Researcher: A phenylalanine sits on a helix in the middle of this site, among acidic residues. The target is a phage gp6-like head-tail connector protein from Candidatus Saccharibacteria, and the design is a 70-residue minibinder.

Target: MNREEKIIKAIHDGRDIADKILKVNTMMALQSLITEIETYSDFVNQEFGDLDEFSEDPLDKYSELTFYCYMALEEKTDHLEYYAEHPEEISQGVSNFLNYLDSRKWL

Starting binder: SNFMTRAQKEKAARVLLIRDYDPEVLKQVLALDDDRLHSFLYSYAMHVMREGEEPSEEQVREIIERVRAQ

Computed backbone of the complex, before any changes:
């Protein structure tokens, strides 16, 4: 898989996870997503490497994908009852993750 | 909830802080115990969510003080 294909996959899989977080309303469903998020995190870390303090590679920001993804899961989990009762509202954590995905020029 | 391992939390802190903040800020954040490091990262994310921008160094130092007081 070349660099462009890895970037496209990272963005696609991130959006897929965000969509799944939006749609689940039980703790059991959220727990099942943990494995998918761990797989996504492993992919991002493996393909885009560890960030180090001396890197000038613009791809270092791909590590933030996993941070915002986990924060989306945690925010949804912490307010699960609220979001289950208000299905019209996009969770704040997921909205932040989607905004991060959408606001950057990845290619 | 606390889904990230300590290593993942430390990596997140490095990613967020190493380029834009005084190196002492990152050192203080990495010195936090696991629960406080988690609280720091969550507060950081909530700031970005509410304000639409990354916190200033002064604001990050305020988050550090707040989580230490917990």
């Amino acid at each position: 898989m070349n660099r462009e294909e890895k970037i496209i996959k990272a963005i696609h899989d991130g959006r897929d996870i965000a969509d799944k977080i939006l749609k689940v309303n039980t703790m059991m469903a959220l727990q099942s997503l943990i494995t998918e998020i761990e797989t996504y995190s492993d992919f991002v870390n493996q393909e885009f490497g560890d960030l180090d303090e001396f890197s000038e590679d613009p791809l270092d920001k791909y590590s933030e994908l996993t941070f915002y993804c986990y924060m989306a899961l945690e925010e949804k989990t912490d307010h699960l009852e609220y979001y289950a009762e208000h299905p019209e509202e996009i969770s704040q954590g997921v909205s932040n993750f989607l905004n991060y995905l959408d606001s950057r020029k990845w290619l | 909830s606390n889904f990230m391992t300590r290593a993942q939390k430390e990596k997140a802190a490095r990613v967020l802080l190493i380029r834009d903040y005084d190196p002492e800020v990152l050192k203080q954040v990495l010195a936090l115990d696991d629960d406080r490091l988690h609280s720091f990262l969550y507060s950081y994310a909530m700031h970005v969510m509410r304000e639409g921008e990354e916190p200033s160094e002064e604001q990050v130092r305020e988050i550090i003080e707040r989580v230490r007081a917990q």

How do they meet?

Modeller: Every structure and binding effect here comes from computation, not experiment. The binder's first and third helices surround that ring, target Phe67, with Ala12, Leu16, Leu41 and Ala45. Its N-terminal loop lies near target Tyr70 and Glu74. All changes are to the binder, and each variant is made from and compared with the reference, the best design so far.

Researcher: What about Leu16 to Glu, Arg19 to Glu and Ala45 to Asp?

Modeller: That ranks far worse, with no reliable binding pose. Leu16 and Ala45 cover target Phe67, and Arg19 hydrogen-bonds to the backbone of target Ser55. Three new carboxylates probably suit neither the ring nor its acidic surroundings.

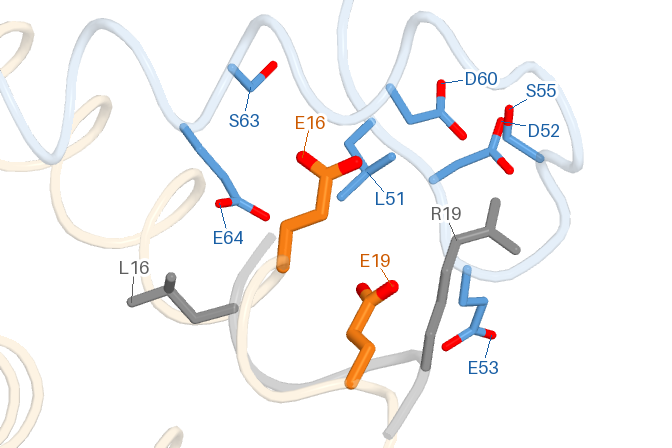
Arg19 to Glu and Leu16 to Glu, overlaid on the reference pose near target Ser55 and Glu64, with old side chains gray, new ones orange and target residues blue. Dashes in these pictures mark polar contacts in a single prediction; a bond that most other predictions lack is treated as absent in the text.

Researcher: And Ser1 to Arg, Arg19 to Ser and His38 to Leu?

Modeller: The variant ranks worse. Ser1's hydrogen bonds to target Asp78 disappear, Ser19 finds no lasting partner, and Leu38 cannot replace the histidine's bond to target Glu74. Any of these polar losses could matter.

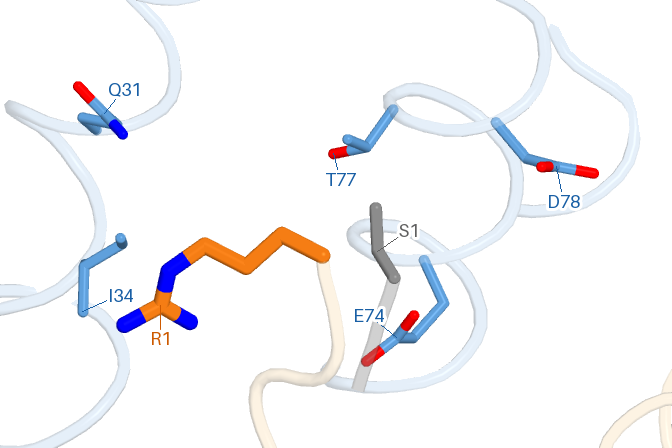
Ser1 to Arg, with target Glu74, Thr77 and Asp78.

Researcher: Leu16 to Tyr, Arg19 to Gln and Leu41 to Arg?

Modeller: Far worse in rank, and the placement is uncertain. Both leucines pack against target Phe67, where a bulky phenol and a charged group may fit poorly.

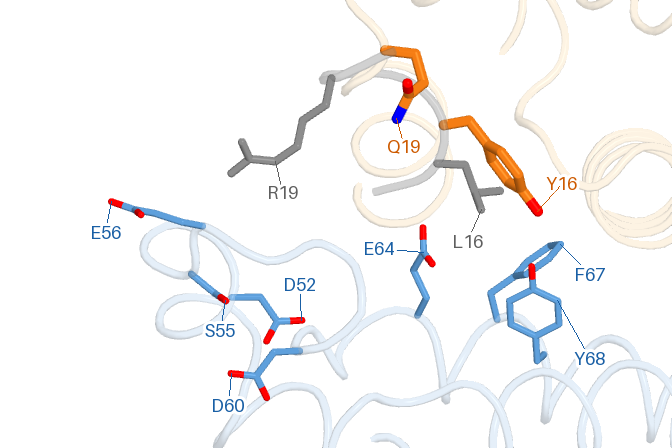
Arg19 to Gln and Leu16 to Tyr, with target Ser55, Glu64 and Phe67.

Researcher: How do Lys11 to Asn, Val15 to Gln and Leu16 to Asp fare?

Modeller: They rank far worse, without a dependable pose. In the reference, Lys11 bonds to target Asn45 and pairs with Asp50, while Val15 rests on target Leu51, Ser63 and Glu64. Removing that charge and making two hydrophobic positions polar plausibly undermines the first helix's fit.

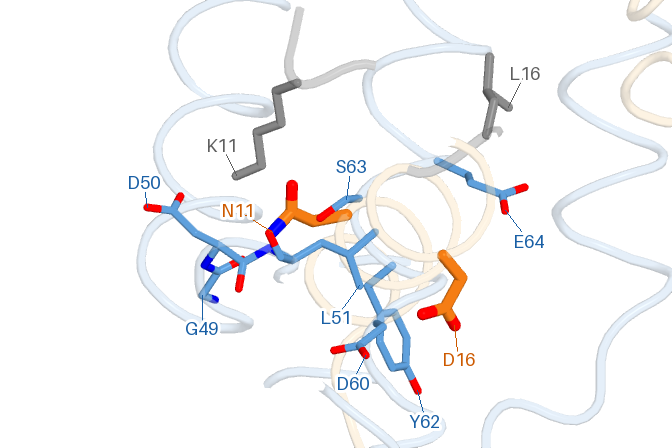
Lys11 to Asn and Leu16 to Asp, overlaid on the reference pose near target Asp50 and Glu64.

Researcher: Next, Phe3 to Ile, Val15 to Arg and Leu16 to Met?

Modeller: This ranks far worse. Ile3 loses the ring's contacts with target Ile34 and Thr77. Arg15 bonds to target Ser63 but gives up Leu51 and Glu64, and Met16 keeps only Phe67. Thinner packing is a likely cause.

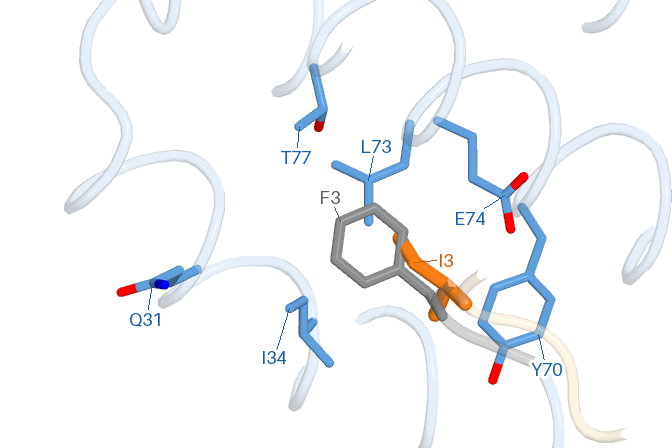
Phe3 to Ile, with target Ile34, Tyr70, Leu73 and Thr77.

Researcher: What happens with Met4 to Phe, Lys11 to Leu and Tyr44 to Ser?

Modeller: The design ranks far worse and has no trustworthy pose. Met4 lies against target Tyr70, and Tyr44 only grazes target Tyr68. Leucine cannot make Lys11's polar contacts, though the blame may be shared.

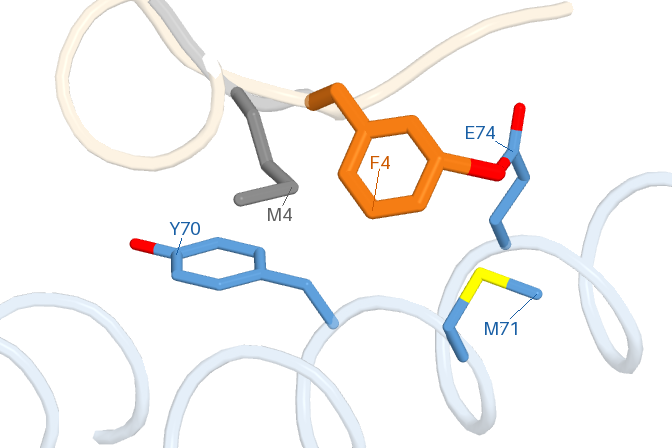
Met4 to Phe, with target Tyr70, Met71 and Glu74.

Researcher: Suppose Met4 to Phe comes with Lys11 to Ala and Leu16 to Val?

Modeller: Again it ranks far worse, with its position unresolved. Alanine offers target Asn45 no side-chain hydrogen bond, and valine has less reach toward target Phe67. Phe4's own effect remains unknown.

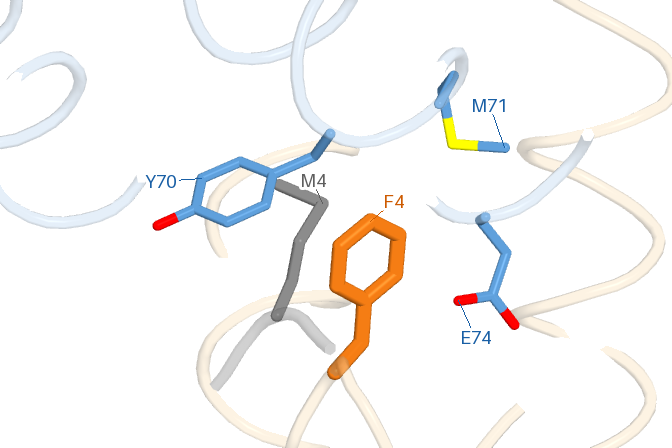
Met4 to Phe, beside target Tyr70 and Glu74.

Researcher: Leu16 to Lys, Arg19 to Glu and Met49 to Tyr?

Modeller: Together they rank far worse, and no convincing complex emerges. Met49 normally packs against target Gln92 and Asn96. Tyrosine may crowd there, while the other changes put charge beside target Phe67 and remove the donor to Ser55.

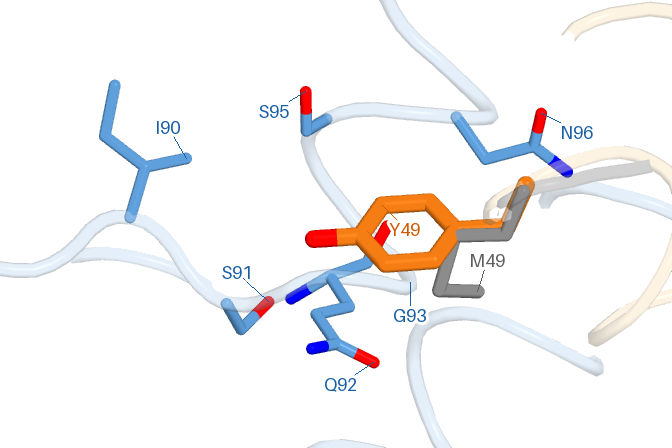
Met49 to Tyr, overlaid on the reference pose near target Gln92 and Asn96.

Researcher: What of Lys11 to His, Lys27 to Ala and Asp33 to Pro?

Modeller: That combination ranks worse. His11 merely brushes target Leu51, without the lysine's bonds, and Ser1 loses some of its hold on target Thr77 and Asp78. Positions 27 and 33 make no stable target contact, though proline could affect the binder's loop.

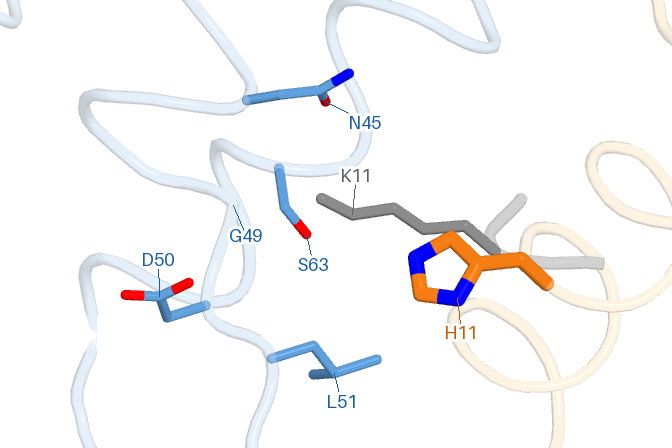
Lys11 to His, with target Asn45, Asp50 and Leu51.

Researcher: And Asn2 to Asp, Ile18 to Tyr and Lys27 to Ala?

Modeller: This ranks better and becomes the reference. Ile18 packs on target Glu53, whereas Tyr18 packs and hydrogen-bonds with target Asp60, a natural partner for its hydroxyl. Binder Val48 gains target Tyr100, though Ser1 loses its contacts. Asp2 and Ala27 have no steady target partners, so tyrosine is the likeliest contributor, without being isolated.

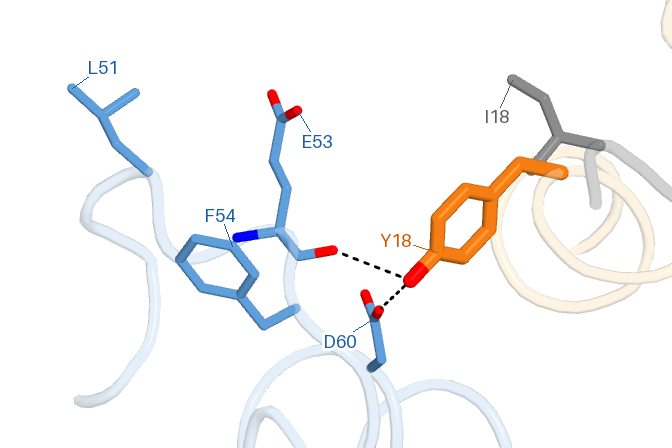
Ile18 to Tyr, with target Leu51, Glu53 and Asp60.

Researcher: Now Lys11 to His, Ala12 to Ser and Glu51 to Leu?

Modeller: The variant ranks better, and all three carry forward. This time His11 keeps the bond to target Asn45 and also touches Gly49, so its fit seems to depend on context. Ser12 stays against target Phe67. Binder Leu51 makes no steady target contact, but losing an acid may help near this acidic surface.

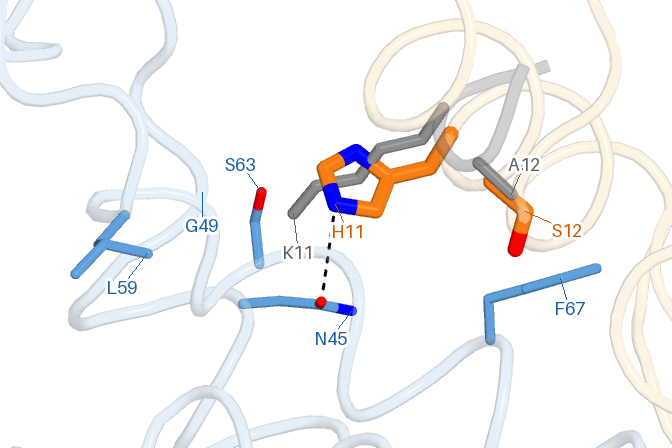
Lys11 to His and Ala12 to Ser, with target Asn45, Gly49 and Phe67.

Researcher: How about Val15 to Leu, Leu16 to Phe and Glu54 to Tyr?

Modeller: It ranks far worse, lacking a credible pose. Larger side chains may overfill the space around target Ser63, Glu64 and Phe67. Replacing Glu54 removes an acid near target Glu64, but also a salt bridge to target Lys61.

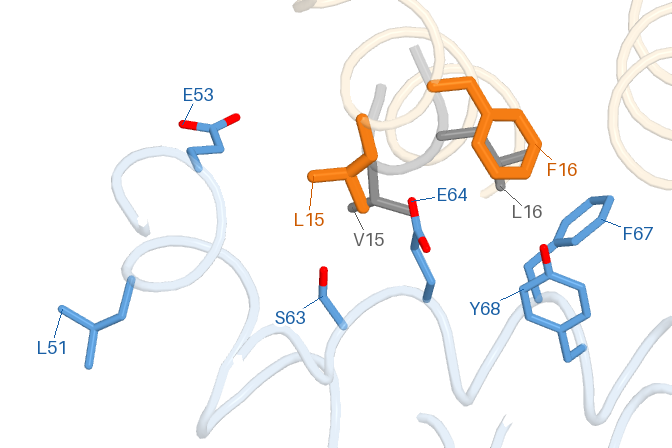
Val15 to Leu and Leu16 to Phe, with target Leu51, Glu64 and Phe67.

Researcher: Asp2 to Pro, Leu16 to Phe and Arg19 to Lys?

Modeller: These rank far worse. Pro2 removes a like charge near target Glu74, and Phe16 still touches target Glu64 and Phe67, but the binder shifts. Lys19 loses target Ser55, and His11 loses target Asn45. The larger ring may be displacing the helix.

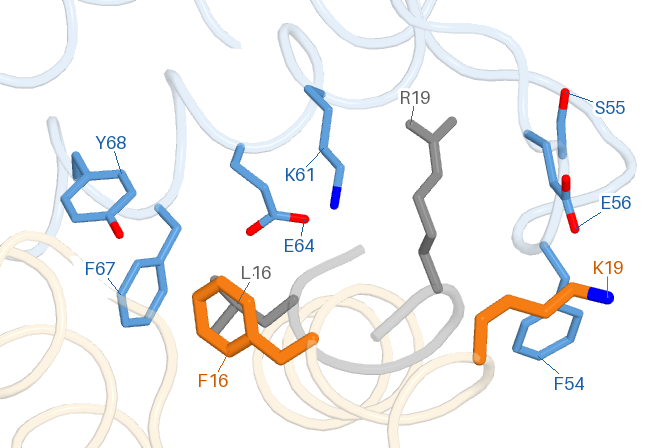
Leu16 to Phe and Arg19 to Lys, with target Ser55, Glu64 and Phe67.

Researcher: What follows from Arg14 to His, Leu16 to Ile and Tyr42 to Phe?

Modeller: The result ranks better and is the new reference. His14 packs on target Leu51, which arginine only skims. Ile16 keeps target Phe67 while leaving Glu64. Phe42 gives up a hydrogen bond to target Asp78 but adds Met71 and Glu75 to its Glu74 contact. Closer packing may explain the gain, with no single change credited.

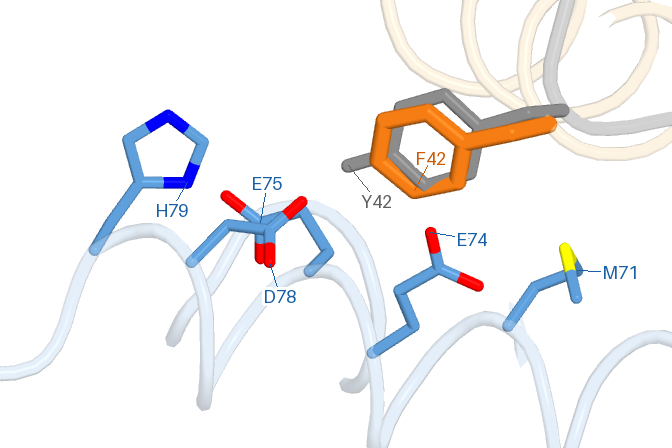
Tyr42 to Phe, with target Met71, Glu74, Glu75 and Asp78.

Researcher: Then Phe3 to Tyr, Ser12 to Asp and Tyr18 to Trp?

Modeller: Far worse is how that ranks, with no firm pose. Asp12 would put charge against target Phe67, Tyr3 would add a hydroxyl near target Ile34 and Leu73, and Trp18 lacks the hydroxyl available to target Asp60.

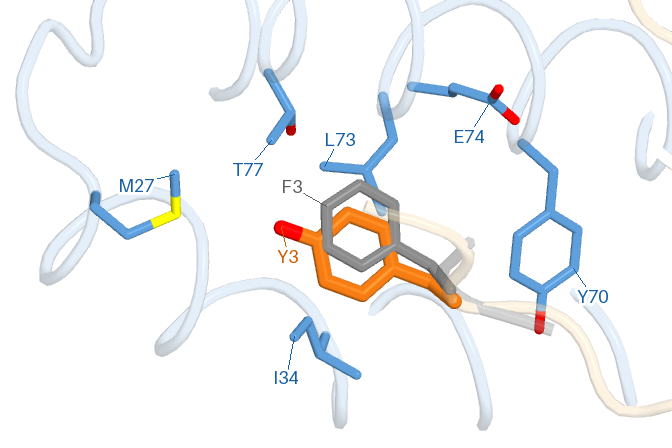
Phe3 to Tyr, with target Ile34, Leu73 and Thr77.

Researcher: Phe3 to Leu, Gln8 to His and Glu54 to Arg?

Modeller: This ranks far worse, despite attractive contacts. Leu3 reaches target Met27 and Leu30, His8 bonds to target Glu38 instead of Tyr70, and Arg54 pairs with target Glu64, giving up Tyr100. However, binder His14 and Val15 both leave target Leu51. The contacts do not fully explain so large a drop.

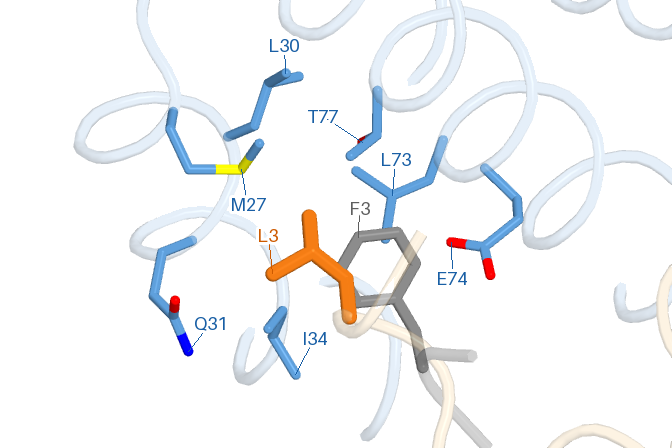
Phe3 to Leu, with target Met27, Leu30, Ile34 and Leu73.

Researcher: And His11 to Lys, His14 to Arg and Tyr44 to Phe?

Modeller: They rank worse. Lys11 bonds to target Asn45 without packing against it, Arg14 and Tyr18 lose target Leu51, and Phe44 loses target Phe67. Packing seems more useful here than added positive charge.

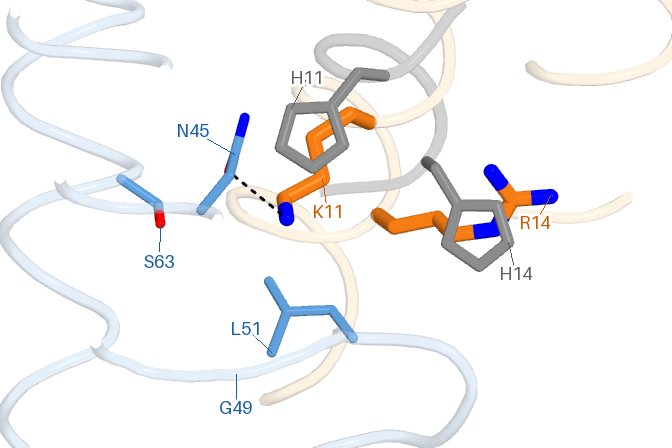
His11 to Lys and His14 to Arg, with target Asn45 and Leu51.

Researcher: What about Arg19 to Lys, Leu41 to Arg and Tyr44 to Ile?

Modeller: That ranks far worse, with no assured placement. In this reference, Arg19 forms a salt bridge with target Asp60, and Leu41 and Tyr44 both touch target Phe67. Lysine preserves the charge but not the geometry, and Arg41 probably disrupts the ring's nonpolar cover.

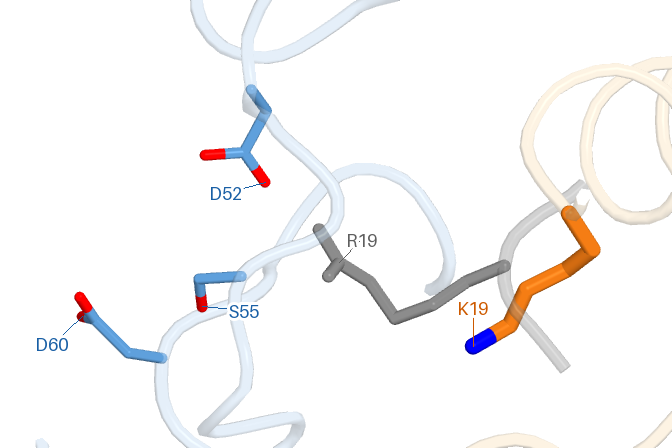
Arg19 to Lys, with target Asp52, Ser55 and Asp60.

Researcher: Which design is best overall?

Modeller: The reference that introduces His14, Ile16 and Phe42, while keeping Asp2, His11, Ser12, Tyr18, Ala27 and Leu51. It ranks far better than the start, with a confidently predicted interface.

Final binder: SDFMTRAQKEHSAHVILYRDYDPEVLAQVLALDDDRLHSFLFSYAMHVMRLGEEPSEEQVREIIERVRAQ

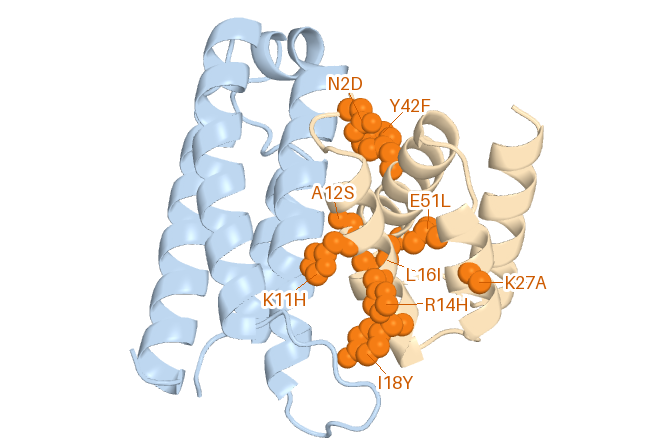
The final complex, with the target pale blue, the binder pale orange and side chains that differ from the start as orange spheres.

Researcher: What does this target want from a binder?

Modeller: The predictions favor uncharged packing around target Phe67: a small residue at binder positions 12 and 45, isoleucine or leucine at 16, Leu41 and Tyr44. Binder His14, Val15 and Tyr18 cover target Leu51, while Phe3, Phe42 and Met49 extend the packing. Polar groups need specific target partners: Gln8 with Tyr70, His11 with Asn45, Tyr18 and Arg19 with Asp60, and His38 with Glu74.

Because the changes come in groups, the warnings are inferences. The predictions argue against charge beside target Phe67, extra bulk at binder positions 15 and 16, nonpolar residues at 11, and replacing Phe3 or Arg19.